Biochemist: The target is the bacterial Thiamin/hydroxymethyl pyrimidine-binding YkoF putative domain-containing protein: MLITAQFSIYPLKVENYGDYVYDTVRIVKSFGLDVTVGPTSSVTYGDSELIFKAFNEVMRQFEGKVHFVFVITLSNACPKP

The starting antibody Fv, numbered sequentially along each chain, is: VH: QVHLVQSGSELKKPGASVKVSCKASGYGSDPLELKWVRQAPGQGLEWMGWIYIKTGKPAYAQGFTGRFVFSLDTSVDTAFLEISSLKTEDTGIYYCATHPSGNENPDDPGLGDFDVWGRGTLVTVSS VL: QSVLTQPPSASGTPGQSVNISCSGSSSNIGDKRFYWYQQLPGTAPKLLIYRPGIRLSGVPDRFSGSKSDTSASLAISGLRSEDEADYYCATGNIEDDDALFGGGTKLTVL

Predicted complex (target, then binder):
Amino acid sequence: MLITAQFSIYPLKVENYGDYVYDTVRIVKSFGLDVTVGPTSSVTYGDSELIFKAFNEVMRQFEGKVHFVFVITLSNACPKP
Amino acid sequence: QVHLVQSGSELKKPGASVKVSCKASGYGSDPLELKWVRQAPGQGLEWMGWIYIKTGKPAYAQGFTGRFVFSLDTSVDTAFLEISSLKTEDTGIYYCATHPSGNENPDDPGLGDFDVWGRGTLVTVSS
Amino acid sequence: QSVLTQPPSASGTPGQSVNISCSGSSSNIGDKRFYWYQQLPGTAPKLLIYRPGIRLSGVPDRFSGSKSDTSASLAISGLRSEDEADYYCATGNIEDDDALFGGGTKLTVL
């Protein structure tokens, strides 16, 4: 189904916080999803199965590197951005 | 360890086309993107853009949205840069580069902390 | 369009220290990913410094970097003849997903 996903990642106890934010957006884009980067979070729109695959890849890539909080808000009611 | 092997030098006339290849070998992880960089003789480095490995979707830097085409053939782990309607100012060295994705060292920051570069392909355009 | 400005050249004698500057703006440097590359004559670029204070494995500790919101500096202490190369600062632009190189600095060791 088509959804909007707002997401942000919060790496814990690291000095290079911005690198993980950058890589999260880069990973999501690598699945063919467009990403709008905002000041506190990012937004993507597309097929829910593809978006969840992208988010799973973000978590896989950071496994063993950093502890994080990944905040995700999903909606099927938002207009296409 | 990932290695990028680029095709050999090309000598072309203005108006011709060229296709440079960049073959990945020895992949230890799944890179997310492959970047193309141009260096004109005696000049600095320019990002031309990149191609996403998972989708083959290209992204072009400003100034490279016309005659430049990035593509993939995933069956042979090879990326291509094609330049059409060659001009003398297209003379230069064309590098491919990638950042191996990595869980190999948990203390290393980010995915793009080190990169692998091809040796470059010299393209000479002269009449 | 954003520009990273480097001096076109720098020089020093063996054993001296040099600084190579990279000037920009808060929109192209700021908190973005920031890199220093070394390019020896006739070779592909090599990443030296991933961000200020973090060297890649195998890079001598006489190379160090610092960064502010609008500028960065690569410091090389104890200069050696093998340090003679071109040096590029670079940044990733997360908003446009573009990489941006400085114009490069040719370091001569006299």
């Amino acid at each position: 189904m088509l959804i909007t996903a707002q997401f942000s990642i919060y790496p814990l106890k690291v000095e290079n916080y911005g690198d993980y934010v950058y890589d999260t957006v880069r990973i999501v884009k690598s699945f063919g999803l467009d990403v709008t980067v905002g000041p506190t979070s990012s937004v993507t729109y597309g097929d829910s199965e593809l978006i969840f695959k992208a988010f799973n890849e973000v978590m896989r890539q950071f496994e063993g590197k950093v502890h994080f909080v990944f905040v995700i808000t999903l909606s099927n009611a938002c207009p296409k951005p | 360890q990932v290695h990028l092997v680029q095709s050999g030098s090309e000598l072309k006339k203005p108006g011709a086309s060229v296709k440079v290849s960049c073959k990945a070998s020895g992949y230890g992880s799944d890179p997310l993107e492959l970047k193309w960089v141009r260096q004109a003789p005696g000049q600095g480095l320019e990002w031309m853009g990149w191609i996403y490995i998972k989708t083959g979707k290209p992204a072009y830097a400003q100034g490279f949205t016309g005659r430049f085409v990035f593509s993939l053939d995933t069956s042979v782990d090879t990326a291509f840069l094609e330049i059409s309607s060659l001009k003398t100012e297209d003379t230069g060295i064309y590098y491919c580069a990638t950042h191996p994705s990595g869980n190999e060292n948990p203390d290393d920051p980010g995915l793009g902390d080190f990169d692998v570069w091809g040796r470059g392909t010299l393209v000479t355009v002269s009449s | 369009q954003s520009v990273l400005t480097q001096p076109p050249s720098a020089s020093g004698t063996p054993g001296q220290s040099v600084n190579i500057s990279c000037s920009g703006s808060s929109s192209n440097i700021g908190d973005k990913r920031f890199y220093w590359y070394q390019q020896l004559p006739g070779t592909a670029p090599k990443l030296l410094i991933y961000r200020p204070g973090i060297r890649l494995s195998g890079v001598p500790d006489r190379f160090s970097g610092s960064k502010s919101d609008t500028s960065a500096s690569l410091a090389i202490s104890g200069l050696r003849s093998e340090d003679e190369a071109d040096y590029y600062c670079a940044t990733g632009n997360i908003e446009d997903d573009d990489a941006l190189f400085g114009g490069g600095t040719k370091l001569t060791v006299l």

Structural biologist: All structures and binding effects here are computed, not measured.

Biochemist: What does heavy L32S/L111V with light R33W do?

Structural biologist: Heavy Leu32 and Leu111 touch target Ile27, while light Arg33 pairs with target Asp19 and Asp23. The variant is predicted to bind worse. No reliable pose emerges; shrinking two leucines and removing a charge may leave too little grip.

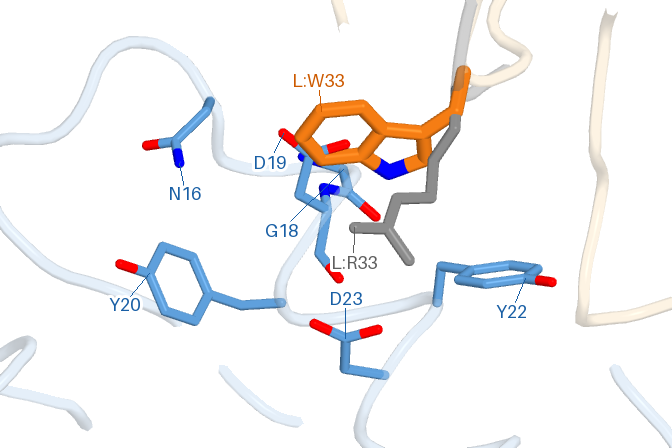
Light R33W overlaid on the earlier pose near target Asp19, Tyr22 and Asp23, with the old side chain gray, the new orange and the target blue. These views use one predicted model apiece and draw its polar contacts as dashes; the text follows the consensus of the predictions, so the two can differ.

Biochemist: And heavy L32Y/K54H/T55S?

Structural biologist: Heavy Leu32 touches target Ile27 and Ser30; the other two rest against target Phe31. Computed binding goes up, making this the baseline. Heavy Tyr32 hydrogen-bonds to target Asp23, and heavy His54 and Ser55 form backbone hydrogen bonds with target Ser30. Together they probably fit this helix more closely.

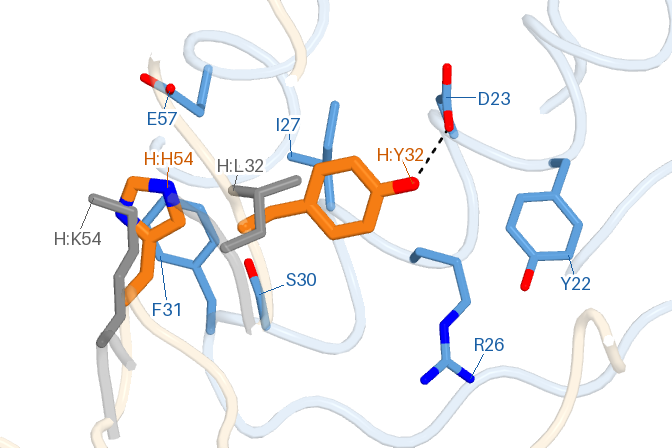
Heavy L32Y/K54H beside target Asp23, Ile27, Ser30 and Phe31.

Biochemist: What about heavy Y32R/S55G with light D96Y?

Structural biologist: Heavy Tyr32 and Ser55 make those new bonds, and light Asp96 pairs with target Arg26 and Lys29. This is predicted to be very damaging. Placement becomes uncertain, perhaps because a ring, a hydroxyl and a complementary charge disappear together.

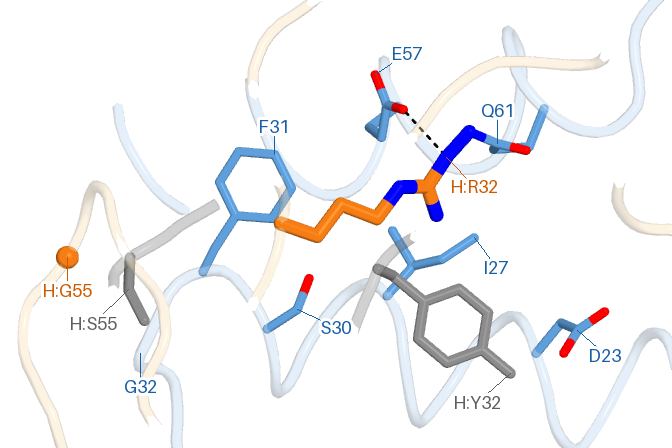
Heavy Y32R/S55G near target Asp23, Ile27 and Ser30.

Biochemist: Suppose light I94L/D96Y accompanies heavy S101R?

Structural biologist: Besides light Asp96's salt bridges, this affects light Ile94's contacts with target Tyr22, Val25 and Val37, and heavy Ser101's hydrogen bond to target Gln61. Computed binding goes down. Heavy Arg101 pairs with target Asp23 but approaches the like-charged Lys65. Light Leu94 loses target Val37 and light Tyr96 holds nothing, so the losses plausibly outweigh the gain.

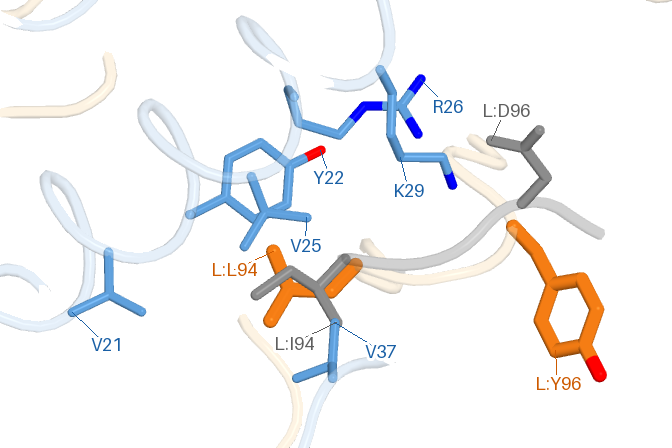
Light I94L/D96Y near target Tyr22, Arg26, Lys29 and Val37.

Biochemist: How does heavy D30Y/H54Y with light E95L fare?

Structural biologist: Heavy Asp30 pairs with target Arg60, heavy His54 bonds to target Ser30, and light Glu95 touches target Val37. It is predicted to bind worse. The salt bridge and backbone bond vanish, which light Leu95's contacts with target Tyr22 and Val25 apparently cannot offset.

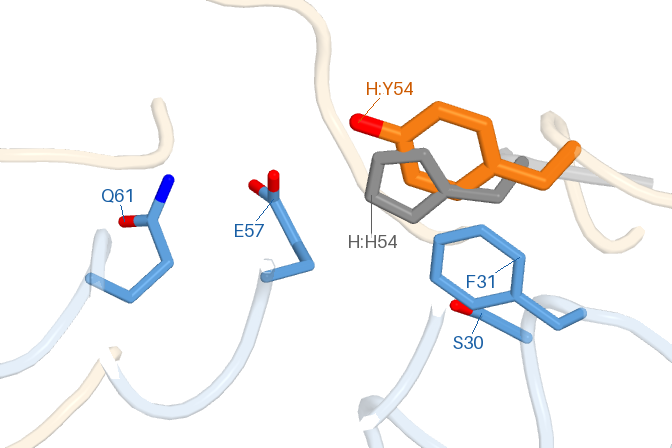
Heavy H54Y beside target Ser30, Phe31 and Glu57.

Biochemist: And heavy N103T with light R33K/D96R?

Structural biologist: Heavy Asn103 grazes target Lys65; light Arg33 pairs with target Asp19, and light Asp96 with target Arg26 and Lys29. The combination is predicted to be damaging. Light Lys33 pairs with target Asp23 instead, while light Arg96 loses both partners, probably repelled by their positive charges.

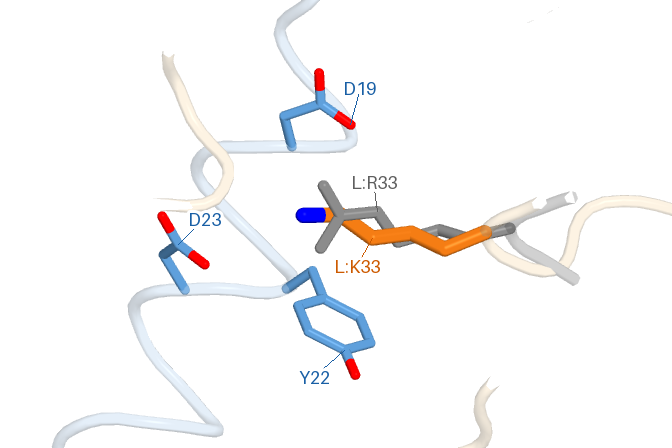
Light R33K near target Asp19, Tyr22 and Asp23.

Biochemist: What happens with heavy I53Y and light R33F/Y50T?

Structural biologist: Heavy Ile53 brushes target Ser30, and both light residues bond to target Asp19. Computed binding falls. Light Phe33 lies against target Gly18, Asp19 and Tyr22, while the other new residues make no lasting contact. Depriving that aspartate of polar partners is a likely cost.

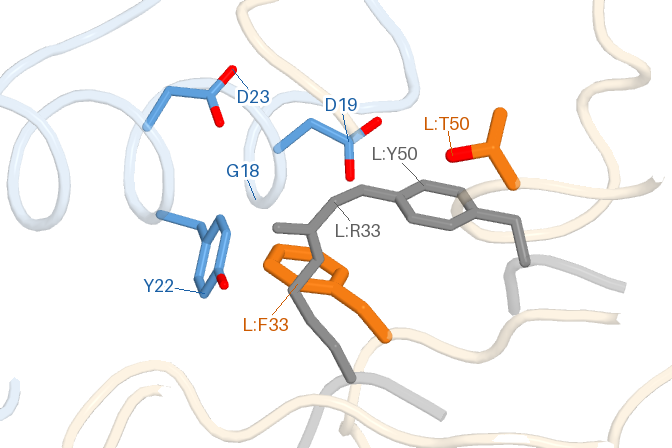
Light R33F/Y50T around target Gly18, Asp19 and Tyr22.

Biochemist: And heavy Y32H/S101Y with light Y50R?

Structural biologist: The originals hydrogen-bond to target Asp23, Gln61 and Asp19, respectively. The variant is predicted to bind much worse. Heavy His32 loses target Asp23, but heavy Tyr101 reaches it and Ile27, and light Arg50 pairs with target Asp19. These contacts don't explain so large a drop.

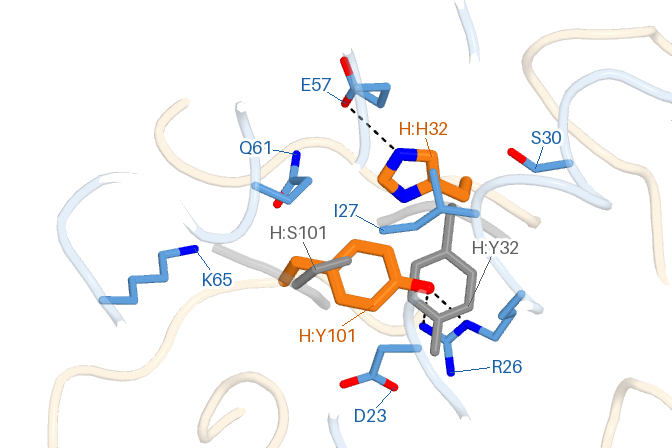
Heavy Y32H/S101Y near target Asp23, Ile27 and Gln61.

Biochemist: What of heavy Y52L with light Y50F/E95L?

Structural biologist: Heavy Tyr52 bonds to target Arg26 and lies along Lys29 and Ser30. Light Tyr50 bonds to target Asp19, and light Glu95 touches target Val37. Computed binding drops sharply. The model cannot settle on a pose, possibly because both tyrosine hydroxyls are gone.

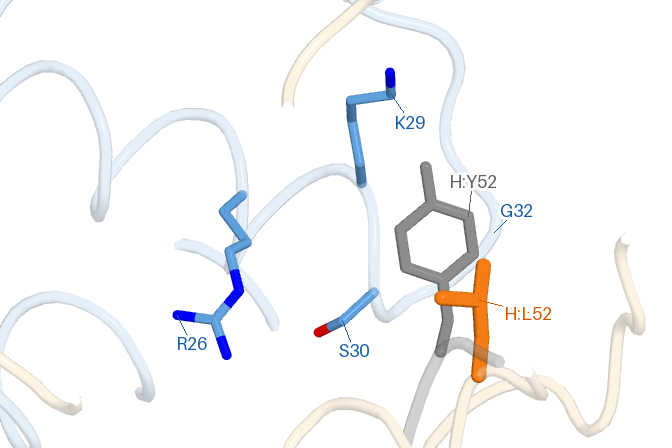
Heavy Y52L near target Arg26, Lys29 and Ser30.

Biochemist: How about heavy Y52T/S101N with light N93D?

Structural biologist: Heavy Tyr52 and Ser101 bond to target Arg26 and Gln61, respectively; light Asn93 skims target Tyr22 and Arg26. This is predicted to be severely damaging. The pose is unresolved; threonine may be too short to replace the ring.

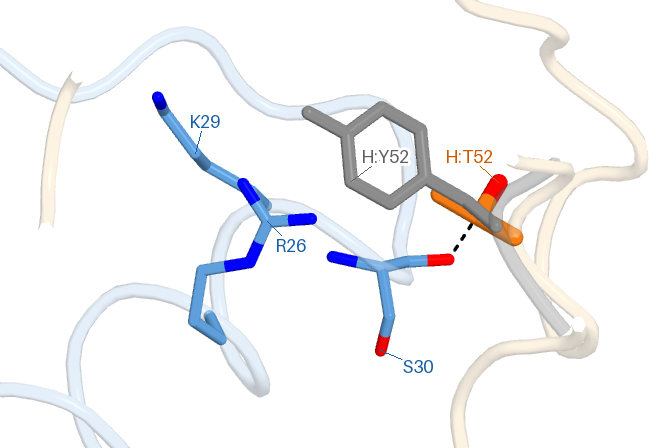
Heavy Y52T near target Arg26, Lys29 and Ser30.

Biochemist: And heavy S101I with light G92F/I94V?

Structural biologist: Heavy Ser101 bonds to target Gln61, light Gly92 grazes target Tyr22, and light Ile94 touches target Tyr22, Val25 and Val37. The variant is predicted to bind much better and becomes the baseline. Heavy Ile101 nestles against target Asp23, Ile27 and Gln61, while heavy Tyr32 shifts toward target Glu57. The backbones of light Phe92 and Val94 bond to target Tyr22 and Lys29, respectively. Burying nonpolar surface probably helps, though no single mutation can be credited.

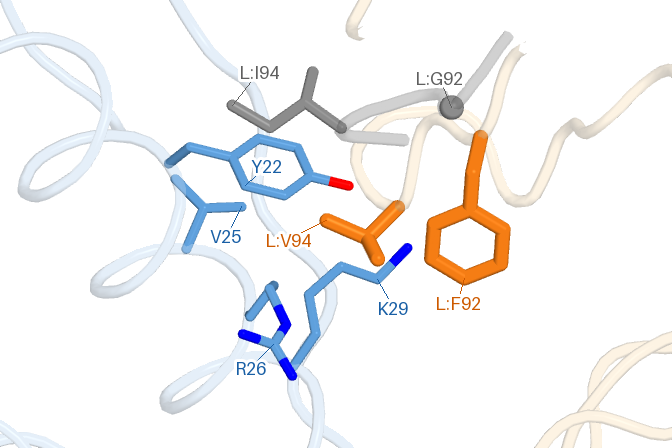
Light G92F/I94V near target Tyr22, Arg26 and Lys29, with the old binder overlaid on the new pose.

Biochemist: What does heavy I53T/H99E with light R33Y do?

Structural biologist: Heavy Ile53 brushes target Ser30, heavy His99's backbone bonds to target Arg26, and light Arg33 pairs with target Asp19. Computed binding goes down. Both heavy positions keep their contacts, but light Tyr33 trades the salt bridge for a bond to target Gly18's backbone, probably a poor exchange.

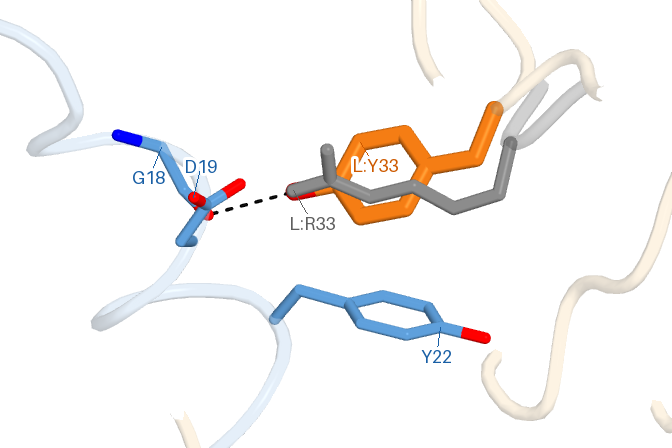
Light R33Y beside target Gly18, Asp19 and Tyr22.

Biochemist: And heavy E104V with light P52N/G53N?

Structural biologist: None of the originals steadily touches the target. The variant is predicted to bind worse. Heavy Val104 reaches target Tyr20 and Lys65, but heavy Asp30, heavy Leu111 and light Phe92 lose contacts. Replacing proline and glycine might alter loop shape.

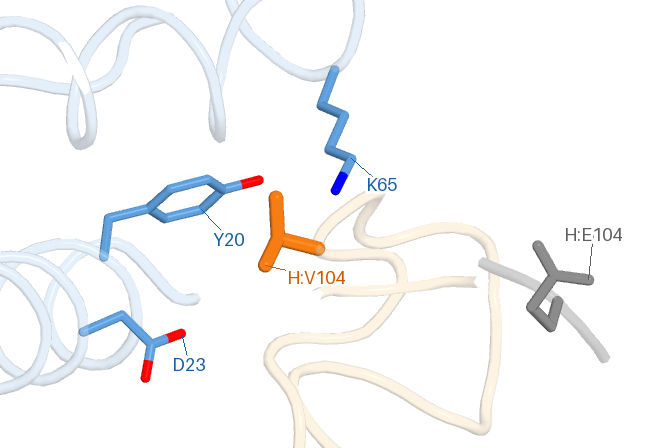
Heavy E104V near target Tyr20 and Lys65, with the old binder overlaid on the new pose.

Biochemist: What about light I54N/N93D/E95I?

Structural biologist: Light Ile54 has no stable contact, light Asn93 skims target Tyr22, and light Glu95 touches target Val37. These are predicted to be tolerated, with little change, so the baseline stays. Light Ile95 adds contact with target Tyr22 as light Phe92 loses its bond there, perhaps cancelling out.

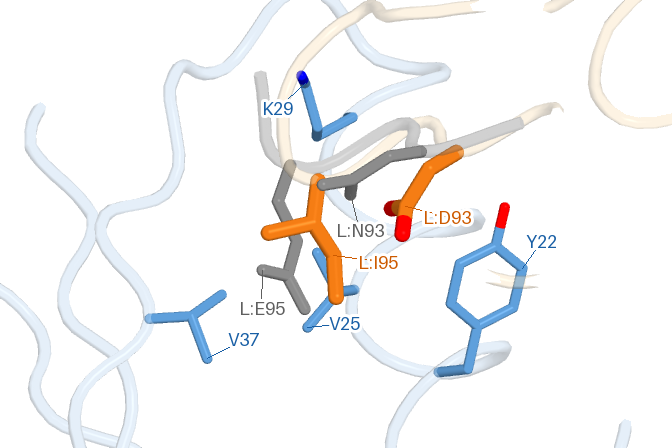
Light N93D/E95I near target Tyr22 and Val37.

Biochemist: And heavy E104V/D107R with light R33Y?

Structural biologist: Neither heavy-chain acid holds the target, whereas light Arg33 pairs with target Asp19. Computed binding falls steeply. Heavy Val104 reaches target Tyr20, but heavy Leu111 loses target Tyr20 and Phe62. With the salt bridge also gone, a disturbed heavy loop may compound the damage.

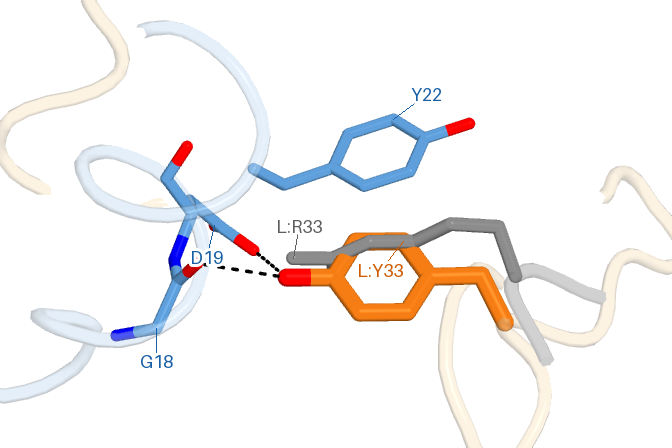
Light R33Y near target Gly18, Asp19 and Tyr22.

Biochemist: How does heavy I101E with light R51V/D97Y fare?

Structural biologist: Heavy Ile101 sits against target Asp23, Ile27 and Gln61; light Arg51 and Asp97 pair with target Asp19 and Lys29, respectively. It is predicted to bind far worse. No dependable pose results, plausibly because two salt bridges go and an acid is introduced near target Asp23.

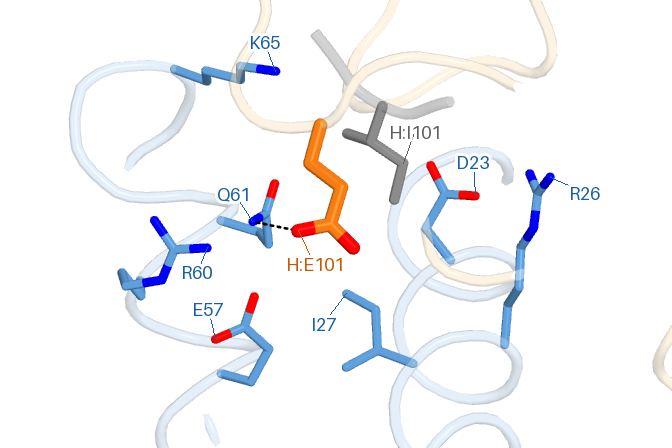
Heavy I101E near target Asp23, Ile27 and Gln61.

Biochemist: What about heavy Y32A/I101P with light R33Y?

Structural biologist: Heavy Tyr32 bonds to target Glu57 and Gln61, heavy Ile101 touches target Ile27, and light Arg33 pairs with target Asp19. This is predicted to be damaging. Heavy Pro101 keeps isoleucine's partners, but heavy Ala32 touches only target Arg26, and light Tyr33 offers target Asp19 a hydrogen bond without charge. Those losses probably matter.

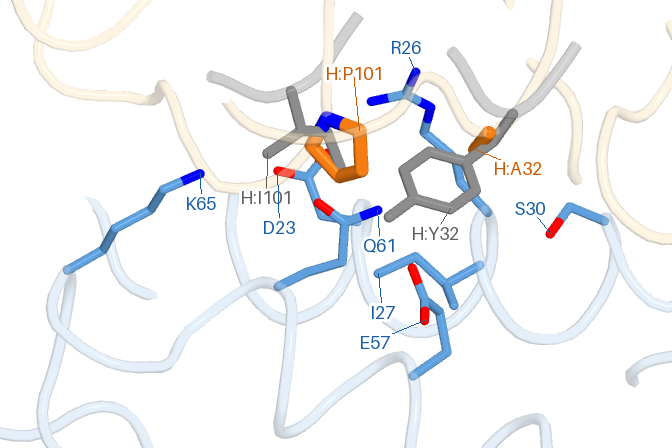
Heavy Y32A/I101P near target Arg26, Ile27, Glu57 and Gln61.

Biochemist: And heavy Y52F/S55P/I101P?

Structural biologist: Heavy Tyr52 lies along target Lys29 and Ser30, heavy Ser55 bonds to target Ser30 and Gly32, and heavy Ile101 touches target Ile27. Computed binding goes down sharply. The pose is uncertain; proline lacks serine's hydroxyl and backbone NH, which may undo the bonds at heavy 55.

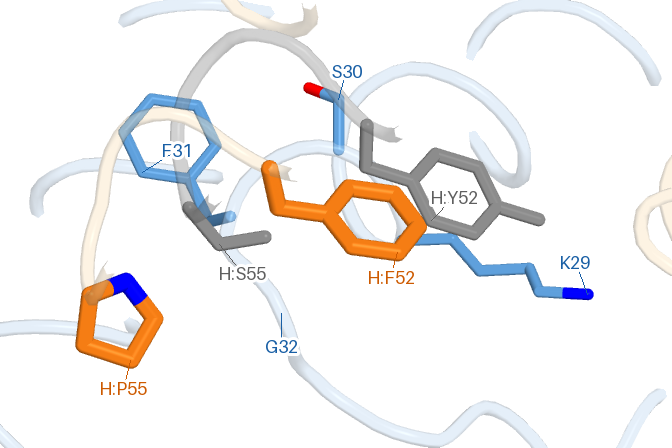
Heavy Y52F/S55P near target Lys29, Ser30, Phe31 and Gly32.

Biochemist: Which design is best overall?

Structural biologist: The one carrying heavy L32Y/K54H/T55S/S101I and light G92F/I94V. It is predicted to bind far better than the start, with moderate confidence in its interface: VH: QVHLVQSGSELKKPGASVKVSCKASGYGSDPYELKWVRQAPGQGLEWMGWIYIHSGKPAYAQGFTGRFVFSLDTSVDTAFLEISSLKTEDTGIYYCATHPIGNENPDDPGLGDFDVWGRGTLVTVSS VL: QSVLTQPPSASGTPGQSVNISCSGSSSNIGDKRFYWYQQLPGTAPKLLIYRPGIRLSGVPDRFSGSKSDTSASLAISGLRSEDEADYYCATFNVEDDDALFGGGTKLTVL

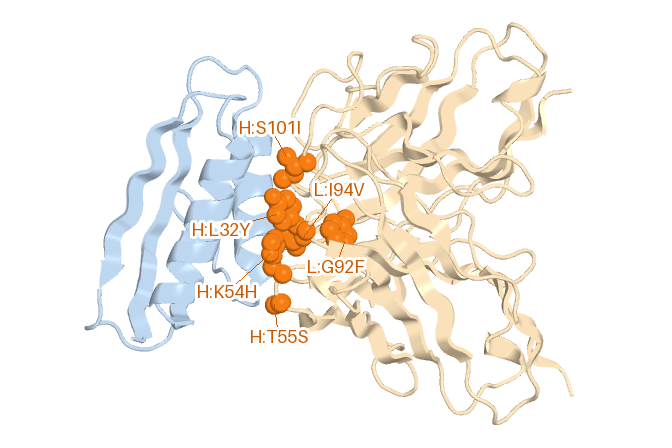
The final complex, with the target pale blue, the binder pale orange and side chains differing from the start as orange spheres.

Biochemist: What does this target want from a binder?

Structural biologist: Although mutations always come in groups, the predictions favor a branched nonpolar side chain at heavy 101 and tyrosine at heavy 32 around target Ile27 and Gln61. They favor heavy Tyr52, His54 and Ser55 along target Ser30, and light Phe92 and Val94 beside target Tyr22.

Around these, they favor complementary charges: arginines at light 33 and 51 for target Asp19, and acids at heavy 30 and 33 and light 96 and 97 near target Arg60, Arg26 and Lys29. They disfavor trading those charges for aromatic rings, replacing heavy Tyr32 or Tyr52, and putting charge at heavy 101.